# Designing an antibody against a bacterial phosphotransferase

Charged and oily side chains make opposing demands on a binder. A carboxylate gives up water reluctantly unless it is offered a polar partner, whereas a hydrocarbon is readily buried. This site, on phosphoenolpyruvate–glycerone phosphotransferase from Bacillales, mixed the two: glutamates lay among methionine, leucine and tryptophan on a helix that ran into a loop.

Target sequence: MNYVGIVLVSHSSELVSGLKKLLIQVAPQVPIAVAGGTNENEIGTSAEKIKEAIESVYSAKGVAVFVDLGSALMNTELALEWLEGFDNIKIVDAPIVEGAYAGAVASGMGCTLESVLYDASEAKNLVKI

Starting antibody Fv: VH: QVQLQQSGPGLVKPSQTLSLTCAISGDSVTNGYDQWNWIRQSPSRGLEWLGRIYYHEKWYNDYALSVKSRITINPDTSKNQFSLQLNSVTPEDTAVYYCARSLLRLRLVFGIWGQGTLVTVSS VL: DIQMTQSPSSLSASVGDRVTITCRASQTISDKLAWYQQKPGKAPKLLIYAADTLESGVPSRFSGSGSGTDFTLTISSLQPEDFATYYCQQSHKGATFGQGTKVEIK

The predicted pose of the binder on its target:
């Protein structure tokens, strides 16, 4: 059974490793990969890590990619450039924690990429206070 | 405002190398959000993407299969330019050549074009 | 290579007419389709990207639709300045252009 893959991109490897542990609790069957930090494991991003993370969870169901900050977008877009010809890889415009949580839940229910993206993007409207 | 200005000879003899230059103003050839392309247009083949270069920590290139064995695209960072060299030309390489900018987030979508240079390959 | 088949190759229309141009890809290209306008002696001008997104400054009478393999450019009310040749172009794998559609106003 294939599920929409989840990729978590962050300037901090610890951030996305911890987030993945949280998501596994609610979506244990969903493929989740992380791309945190530079190739040297410093604060930053790596297009190579992002590309490899996407490949590791890719299927015909597609992949939803989440980023921590807008400054991660350049390397994420470059990774997508290197994955020429891959269909159904989308970057979600949502807060990474709330968005990836909603996206992982939808993916674990067997939803399409379109539904996963919709549920995850709605997380930007959540109010905690 | 980003502008592309082309230069180079308009006449090249068969078997020689076609060489064109594209000067960039309002942007940098090393801008990581930009990719620098060459496209040509002939009556027989229409519009044809030839290749691109772009910079992200190092230079990357990507060439169309039809010309891959004969093409080189190089940056010149000191002049803020990039060039096209096409080896071993034949009359079938006669075309209007354009440089063009594409954006990383809109891969191979050509929003800014040079003015075009007619290159005639004549024996 | 992904081949782009454009039709018709030419058409004549009157000012005010609705004009439709189609573009077909030899394999799915998702929404990775752009439309360009080219007037004689000028470089192509980007009109639409991502199948249906208008480039900034392009009049709203231009619209694009489609996904997968079949795409359409529509000019809802043809104007005299719309005389040109129109090209579709895929960017899913490399870049390939259609052979063009010449629109003559008459």
């Amino acid at each position: 059974m294939n599920y929409v893959g989840i990729v978590l991109v962050s300037h901090s490897s610890e951030l996305v490793s911890g987030l993945k542990k949280l998501l596994i609790q609610v979506a244990p069957q969903v493929p989740i990969a992380v791309a945190g930090g530079t190739n040297e494991n410093e604060i930053g991003t790596s297009a190579e890590k992002i590309k490899e993370a996407i490949e590791s969870v890719y299927s015909a169901k597609g992949v939803a990619v989440f980023v921590d900050l807008g400054s991660a977008l350049m390397n994420t877009e470059l990774a997508l450039e290197w994955l020429e010809g891959f269909d159904n890889i989308k970057i979600v415009d949502a807060p990474i924690v709330e968005g990836a949580y909603a996206g992982a839940v939808a993916s674990g229910m067997g939803c399409t990429l379109e539904s996963v993206l919709y549920d995850a993007s709605e997380a930007k409207n959540l109010v905690k206070i | 405002q980003v502008q592309l200005q082309q230069s180079g000879p308009g006449l090249v003899k068969p078997s020689q190398t076609l060489s064109l230059t594209c000067a960039i103003s309002g942007d940098s050839v090393t801008n990581g959000y930009d990719q620098w392309n060459w496209i040509r247009q002939s009556p027989s083949r229409g519009l044809e993407w030839l290749g691109r270069i772009y910079y992200h920590e190092k230079w990357y290139n990507d060439y169309a299969l039809s010309v891959k064995s004969r093409i080189t695209i190089n940056p010149d960072t000191s002049k803020n330019q990039f060039s096209l060299q096409l080896n071993s030309v034949t009359p079938e390489d006669t075309a209007v050549y354009y440089c063009a900018r594409s954006l990383l987030r809109l891969r191979l979508v050509f929003g800014i074009w040079g003015q075009g240079t007619l290159v005639t390959v004549s024996s | 290579d992904i081949q782009m088949t454009q039709s018709p190759s030419s058409l004549s229309a009157s000012v005010g007419d609705r004009v439709t141009i189609t573009c077909r890809a030899s394999q799915t290209i998702s929404d990775k389709l752009a439309w360009y306008q080219q007037k004689p002696g000028k470089a192509p001008k980007l009109l639409i990207y991502a199948a249906d997104t208008l480039e900034s400054g392009v009049p709203s009478r231009f619209s694009g639709s489609g996904s997968g393999t079949d795409f359409t450019l529509t000019i809802s009310s043809l104007q005299p300045e719309d005389f040109a040749t129109y090209y579709c172009q895929q960017s899913h794998k490399g870049a390939t252009f259609g052979q063009g559609t010449k629109v003559e106003i008459k």

Residues are numbered sequentially along each chain, not by an antibody convention. All structures and outcomes here came from computational prediction, and none from experiment.

In the starting model, heavy Tyr33, His56, Leu104 and Tyr60 covered target Met74, Leu78 and Trp82. Heavy Arg52 and Arg107 formed salt bridges with target Glu81, while light CDR-L3 met the target loop around Glu84 and Gly85. Each mutant was built on and compared with the reference, the best design up to that point.

## Heavy Asp34→Asn and Leu108→Arg

Predicted binding was unchanged. Position 34, in CDR-H1, made no stable contact with either side chain. In CDR-H3, Arg108 formed salt bridges to target Glu81 and Glu84, which leucine had not engaged, but heavy Arg107 lost its contact with Glu84. The new arginine may have partly replaced its neighbour, and the starting design remained the reference.

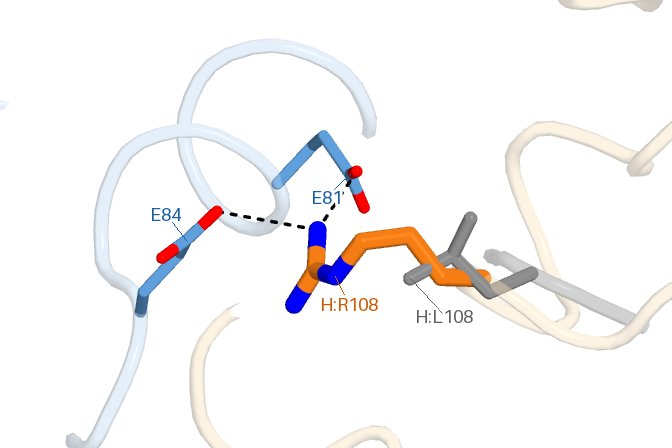
Heavy Leu108→Arg beside target Glu81 and Glu84, with the old side chain gray, the new one orange and target residues blue. Each close-up shows one of several predicted models, with close polar atoms joined by dashes; the discussion ignores those that don't recur across predictions.

## Heavy Gly32→Ala and Leu108→Arg

This mutant scored about level with the reference. Alanine's methyl group rested against target Met74, which glycine in CDR-H1 had only grazed. Arg108 again paired with target Glu81 and Glu84, while heavy Arg107 traded Glu84 for target Glu77 and Leu80. The added contacts brought no clear predicted benefit, and neither change was kept.

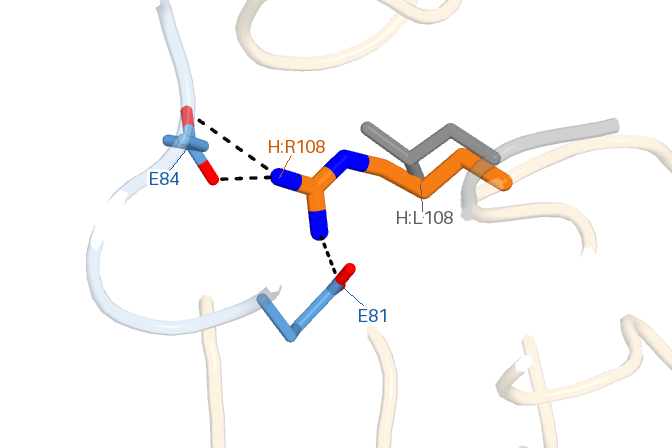
Heavy Leu108→Arg with target Glu81 and Glu84.

## Heavy Tyr54→Val and Arg107→Gln

These changes were predicted to diminish binding sharply. Tyr54, in CDR-H2, had hydrogen-bonded to target Trp82, which valine's side chain cannot do, and glutamine lacks the charge that Arg107 had offered target Glu81. Either loss could have mattered, but the complex was too uncertain to show new contacts.

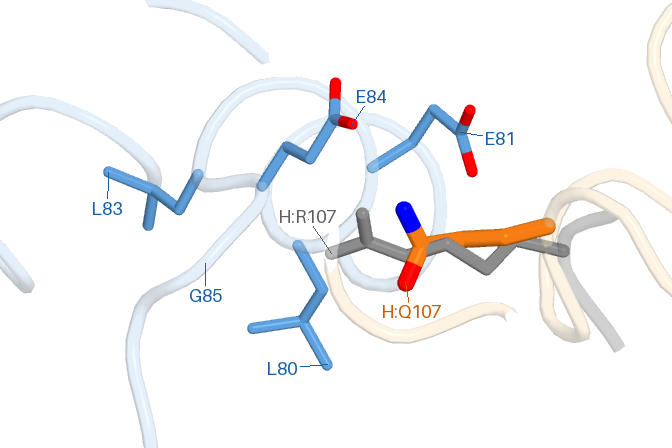
Heavy Arg107→Gln, laid onto the earlier design's pose, near target Glu81 and Glu84.

## Heavy Tyr33→Pro and Arg52→Glu

The mutant was expected to be a far weaker binder. Proline removed the ring lying against target Met74 and would constrain the CDR-H1 backbone. Glutamate put a negative charge where Arg52, in CDR-H2, had paired with target Glu81. Repulsion was a plausible cause, although no reliable pose emerged.

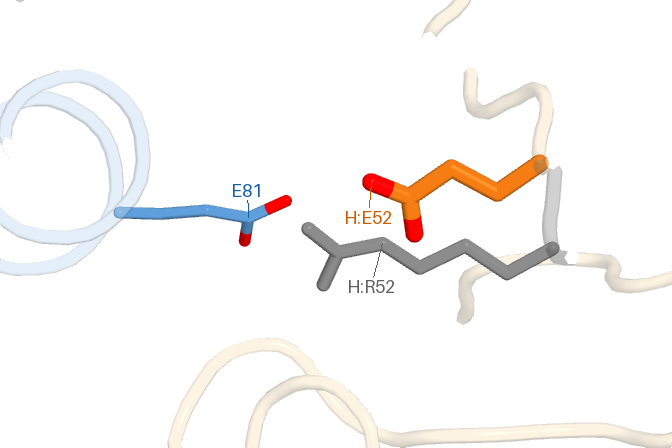
Heavy Arg52→Glu and target Glu81.

## Heavy His56→Tyr and Arg107→Lys

This pair scored far below the reference, and its placement on the target was uncertain. His56, in CDR-H2, had touched target Met74 and Leu78 while hydrogen-bonding to Asn75, a niche that the larger tyrosine may not have fitted. Lysine preserved the charge at 107 but lacked arginine's broad, flat guanidinium group.

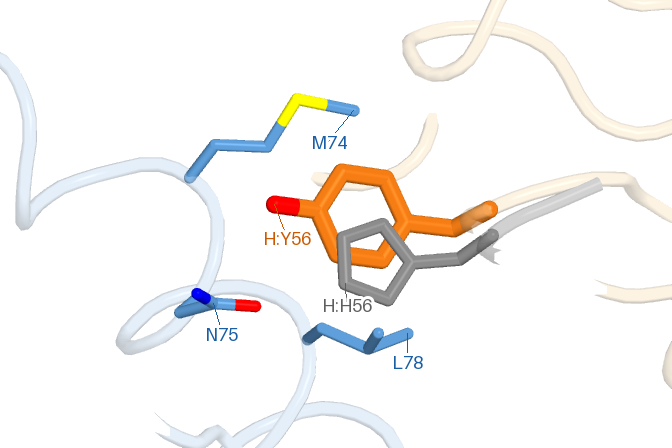
Heavy His56→Tyr among target Met74, Asn75 and Leu78.

## Heavy Gly32→Ala and Gln35→Arg

Predicted binding was improved, and this mutant became the reference. Ala32 again met target Met74. In CDR-H1, Gln35 had scarcely reached target Glu81, whereas the longer, positive arginine formed a salt bridge with it, and heavy Arg107 gave up its own bridge there. Since Ala32 had appeared earlier without a gain, Arg35 was the likelier contributor, though it was never tested alone.

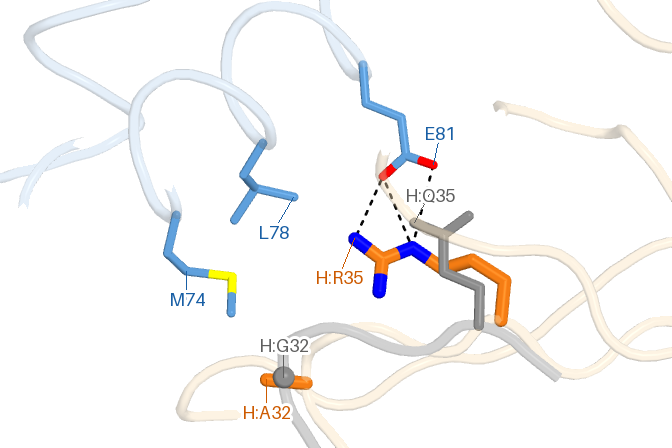
Heavy Gln35→Arg and Gly32→Ala with target Met74, Leu78 and Glu81.

## Heavy Tyr54→Leu and light Ser30→Leu

Together these were predicted to impair binding severely, leaving no dependable pose. Like valine, leucine could not supply Tyr54's hydrogen bond to target Trp82. The CDR-L1 change also put a hydrocarbon where serine had brushed target Asp87. Both aliphatic replacements at 54 thus accompanied large losses, suggesting a need for the ring or its hydroxyl.

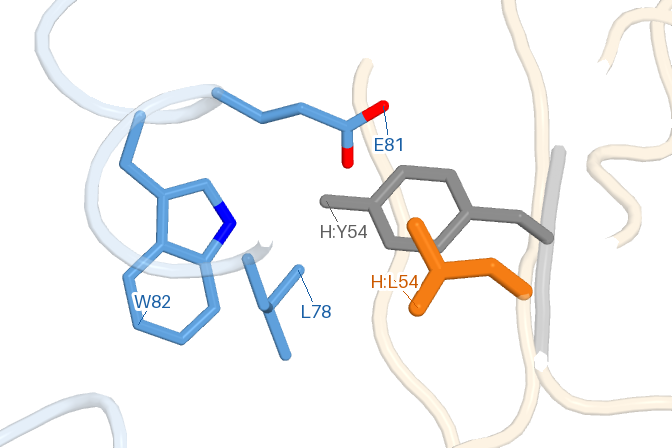
Heavy Tyr54→Leu near target Leu78, Glu81 and Trp82.

## Heavy Arg52→Tyr and light His92→Leu

A much weaker binder was expected from this combination. Tyrosine could not replace Arg52's salt bridge to target Glu81. Light His92 had lain against target Gly85 and hydrogen-bonded to its backbone; leucine could retain main-chain bonding but offered no polar side chain. Without a trustworthy structure, the effects could not be separated.

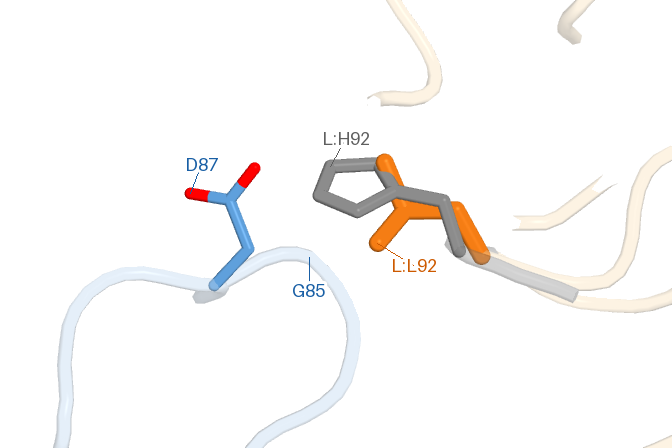
Light His92→Leu beside target Gly85 and Asp87.

## Heavy Leu104→Glu and light Ser30→Arg

Predicted binding was greatly reduced. Leu104, in CDR-H3, had nestled against target Glu77, Leu78 and Glu81, so glutamate would put a carboxylate between like charges. Light Arg30 might in principle have paired with target Asp87, but the modelled complex was too doubtful to tell.

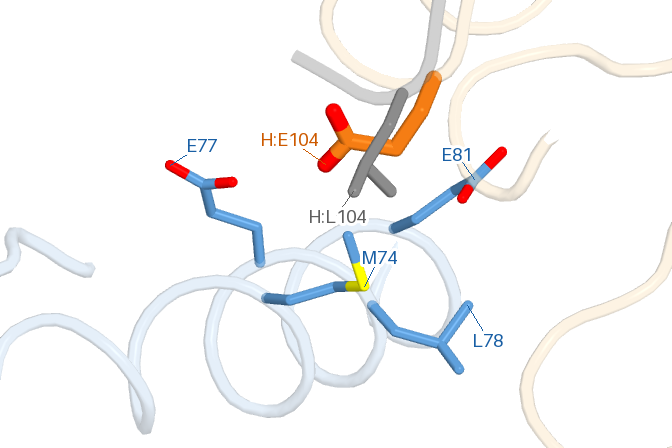
Heavy Leu104→Glu amid target Met74, Glu77, Leu78 and Glu81.

## Heavy Arg52→Leu and Leu108→Met

The mutant scored below the reference. Leu52 lost the salt bridge to target Glu81, and Met108 lost leucine's marginal contact with target Glu84; neither found another partner. Every replacement of Arg52 had removed its positive charge and accompanied a decline, which suggested that Glu81 needed this partner even with heavy Arg35 present.

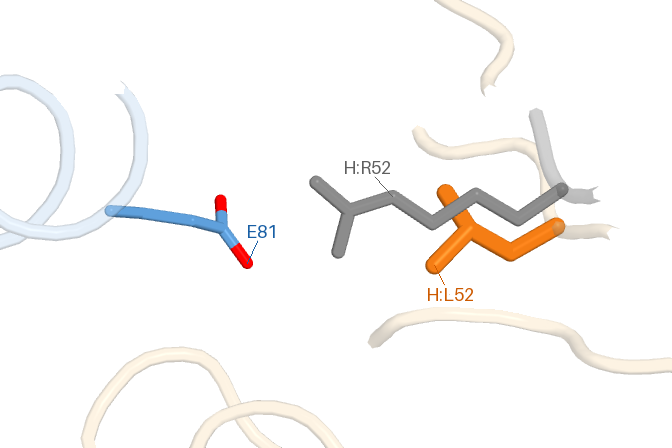
Heavy Arg52→Leu and target Glu81.

## Heavy Arg35→Lys and light Gly94→Ser

These changes were predicted to diminish binding. Lys35 still formed a salt bridge with target Glu81, and light Ser94 kept the backbone hydrogen bond to target Glu84. Heavy Leu104 lost touch with Glu81, while light His92 gained contact with target Phe86. Such small shifts did not clearly explain the decline.

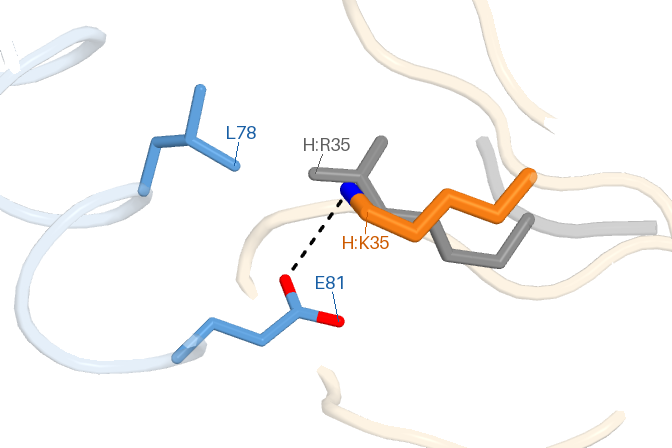
Heavy Arg35→Lys with target Leu78 and Glu81.

## Heavy Arg35→Met and Arg107→Lys

This mutant was expected to bind far more weakly. Methionine touched target Glu81 but could not pair with its charge. Lys107 formed a salt bridge there, in place of arginine's contacts with target Glu81 and Glu84, yet evidently did not compensate. The position and shape of a cation may therefore have mattered as well as its charge.

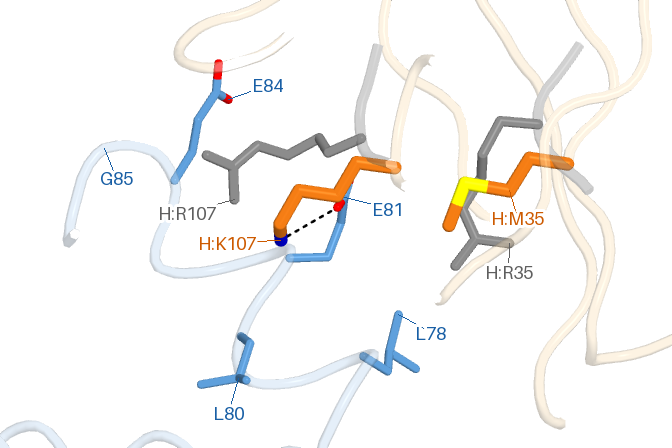
Heavy Arg107→Lys and Arg35→Met around target Glu81 and Glu84.

## Heavy Tyr33→Phe and Arg107→Gly

Predicted binding was reduced. Phenylalanine preserved the ring contact with target Met74. Glycine gave up Arg107's contacts with target Glu81 and Glu84, and heavy Arg105 no longer touched target Glu77. The lost contacts pointed to CDR-H3, although a role for the tyrosine hydroxyl was not excluded.

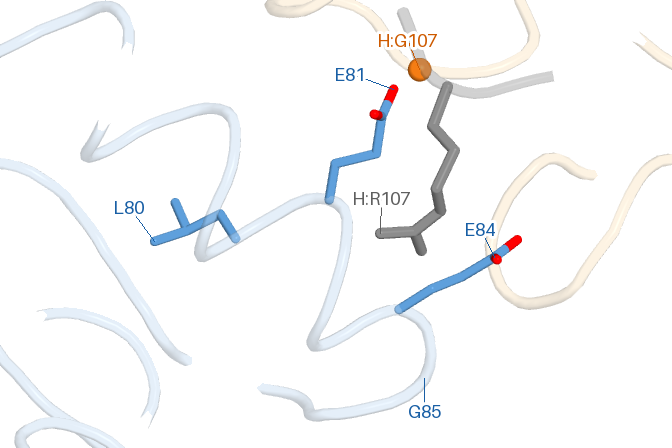
Heavy Arg107→Gly near target Leu80, Glu81 and Glu84.

## Heavy Leu108→Lys and light Thr53→Lys

This pair was predicted to boost binding, and both changes were kept. Lys108 turned a glancing contact with target Glu84 into a salt bridge. Heavy Arg107 left Glu84, pairing with target Glu77 and resting against Leu80. Light position 53, in CDR-L2, had no stable contact before or after, though its new charge may have helped at a distance.

Arg108 had made similar contacts without a gain, so this salt bridge was not a sufficient explanation. Lysine's shape, the presence of heavy Arg35 or the light change could have made the difference.

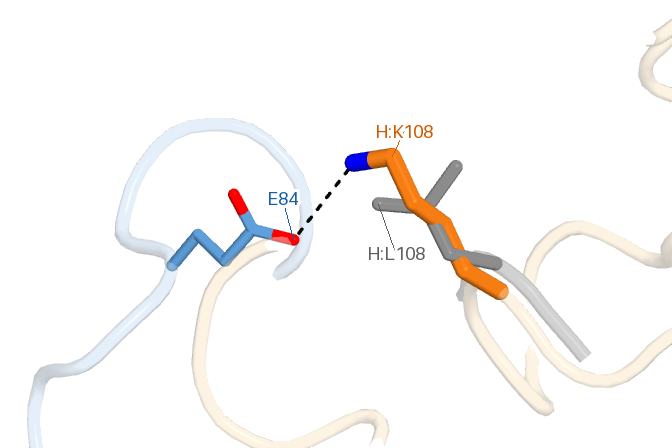
Heavy Leu108→Lys with target Glu84.

## The final design

The best design carried heavy Gly32→Ala, Gln35→Arg and Leu108→Lys, plus light Thr53→Lys. It scored far above the starting antibody, with a confidently predicted interface.

Final sequences: VH: QVQLQQSGPGLVKPSQTLSLTCAISGDSVTNAYDRWNWIRQSPSRGLEWLGRIYYHEKWYNDYALSVKSRITINPDTSKNQFSLQLNSVTPEDTAVYYCARSLLRLRKVFGIWGQGTLVTVSS VL: DIQMTQSPSSLSASVGDRVTITCRASQTISDKLAWYQQKPGKAPKLLIYAADKLESGVPSRFSGSGSGTDFTLTISSLQPEDFATYYCQQSHKGATFGQGTKVEIK

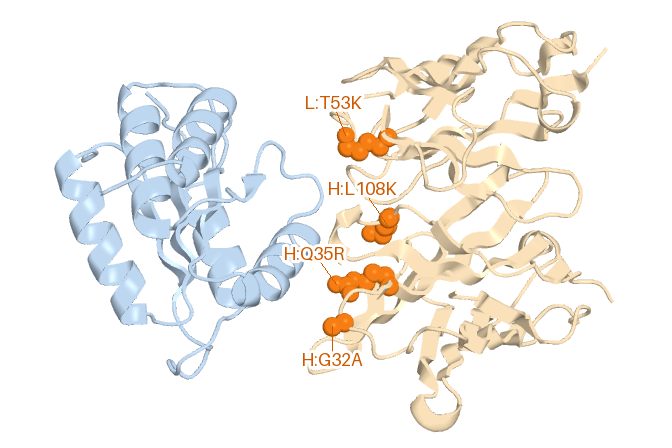
The final complex, with the target pale blue, the binder pale orange and side chains that differ from the start shown as orange spheres.

## What this target wants

The predictions favored cations spread along the target's acidic helix: heavy Arg35 and Arg52 at Glu81, heavy Arg107 at Glu77, and heavy Lys108 at Glu84. Arginine and lysine did not appear interchangeable, and extra salt bridges did not always help.

Around these charges, the favored design covered target Met74 with small heavy Ala32 and aromatic heavy Tyr33, and target Trp82 with heavy Tyr54 and Tyr60. Heavy His56 combined nonpolar contact with a hydrogen bond to target Asn75, heavy Leu104 lay uncharged against the helix, and light His92 and Gly94 held the target loop through backbone hydrogen bonds.

Because changes came in pairs, individual preferences remained inferences. The predictions argued against acids at heavy 52 or 104, replacing the arginines at heavy 35, 52 or 107, aliphatic residues at heavy 54 or light 92, and a larger ring at heavy 56.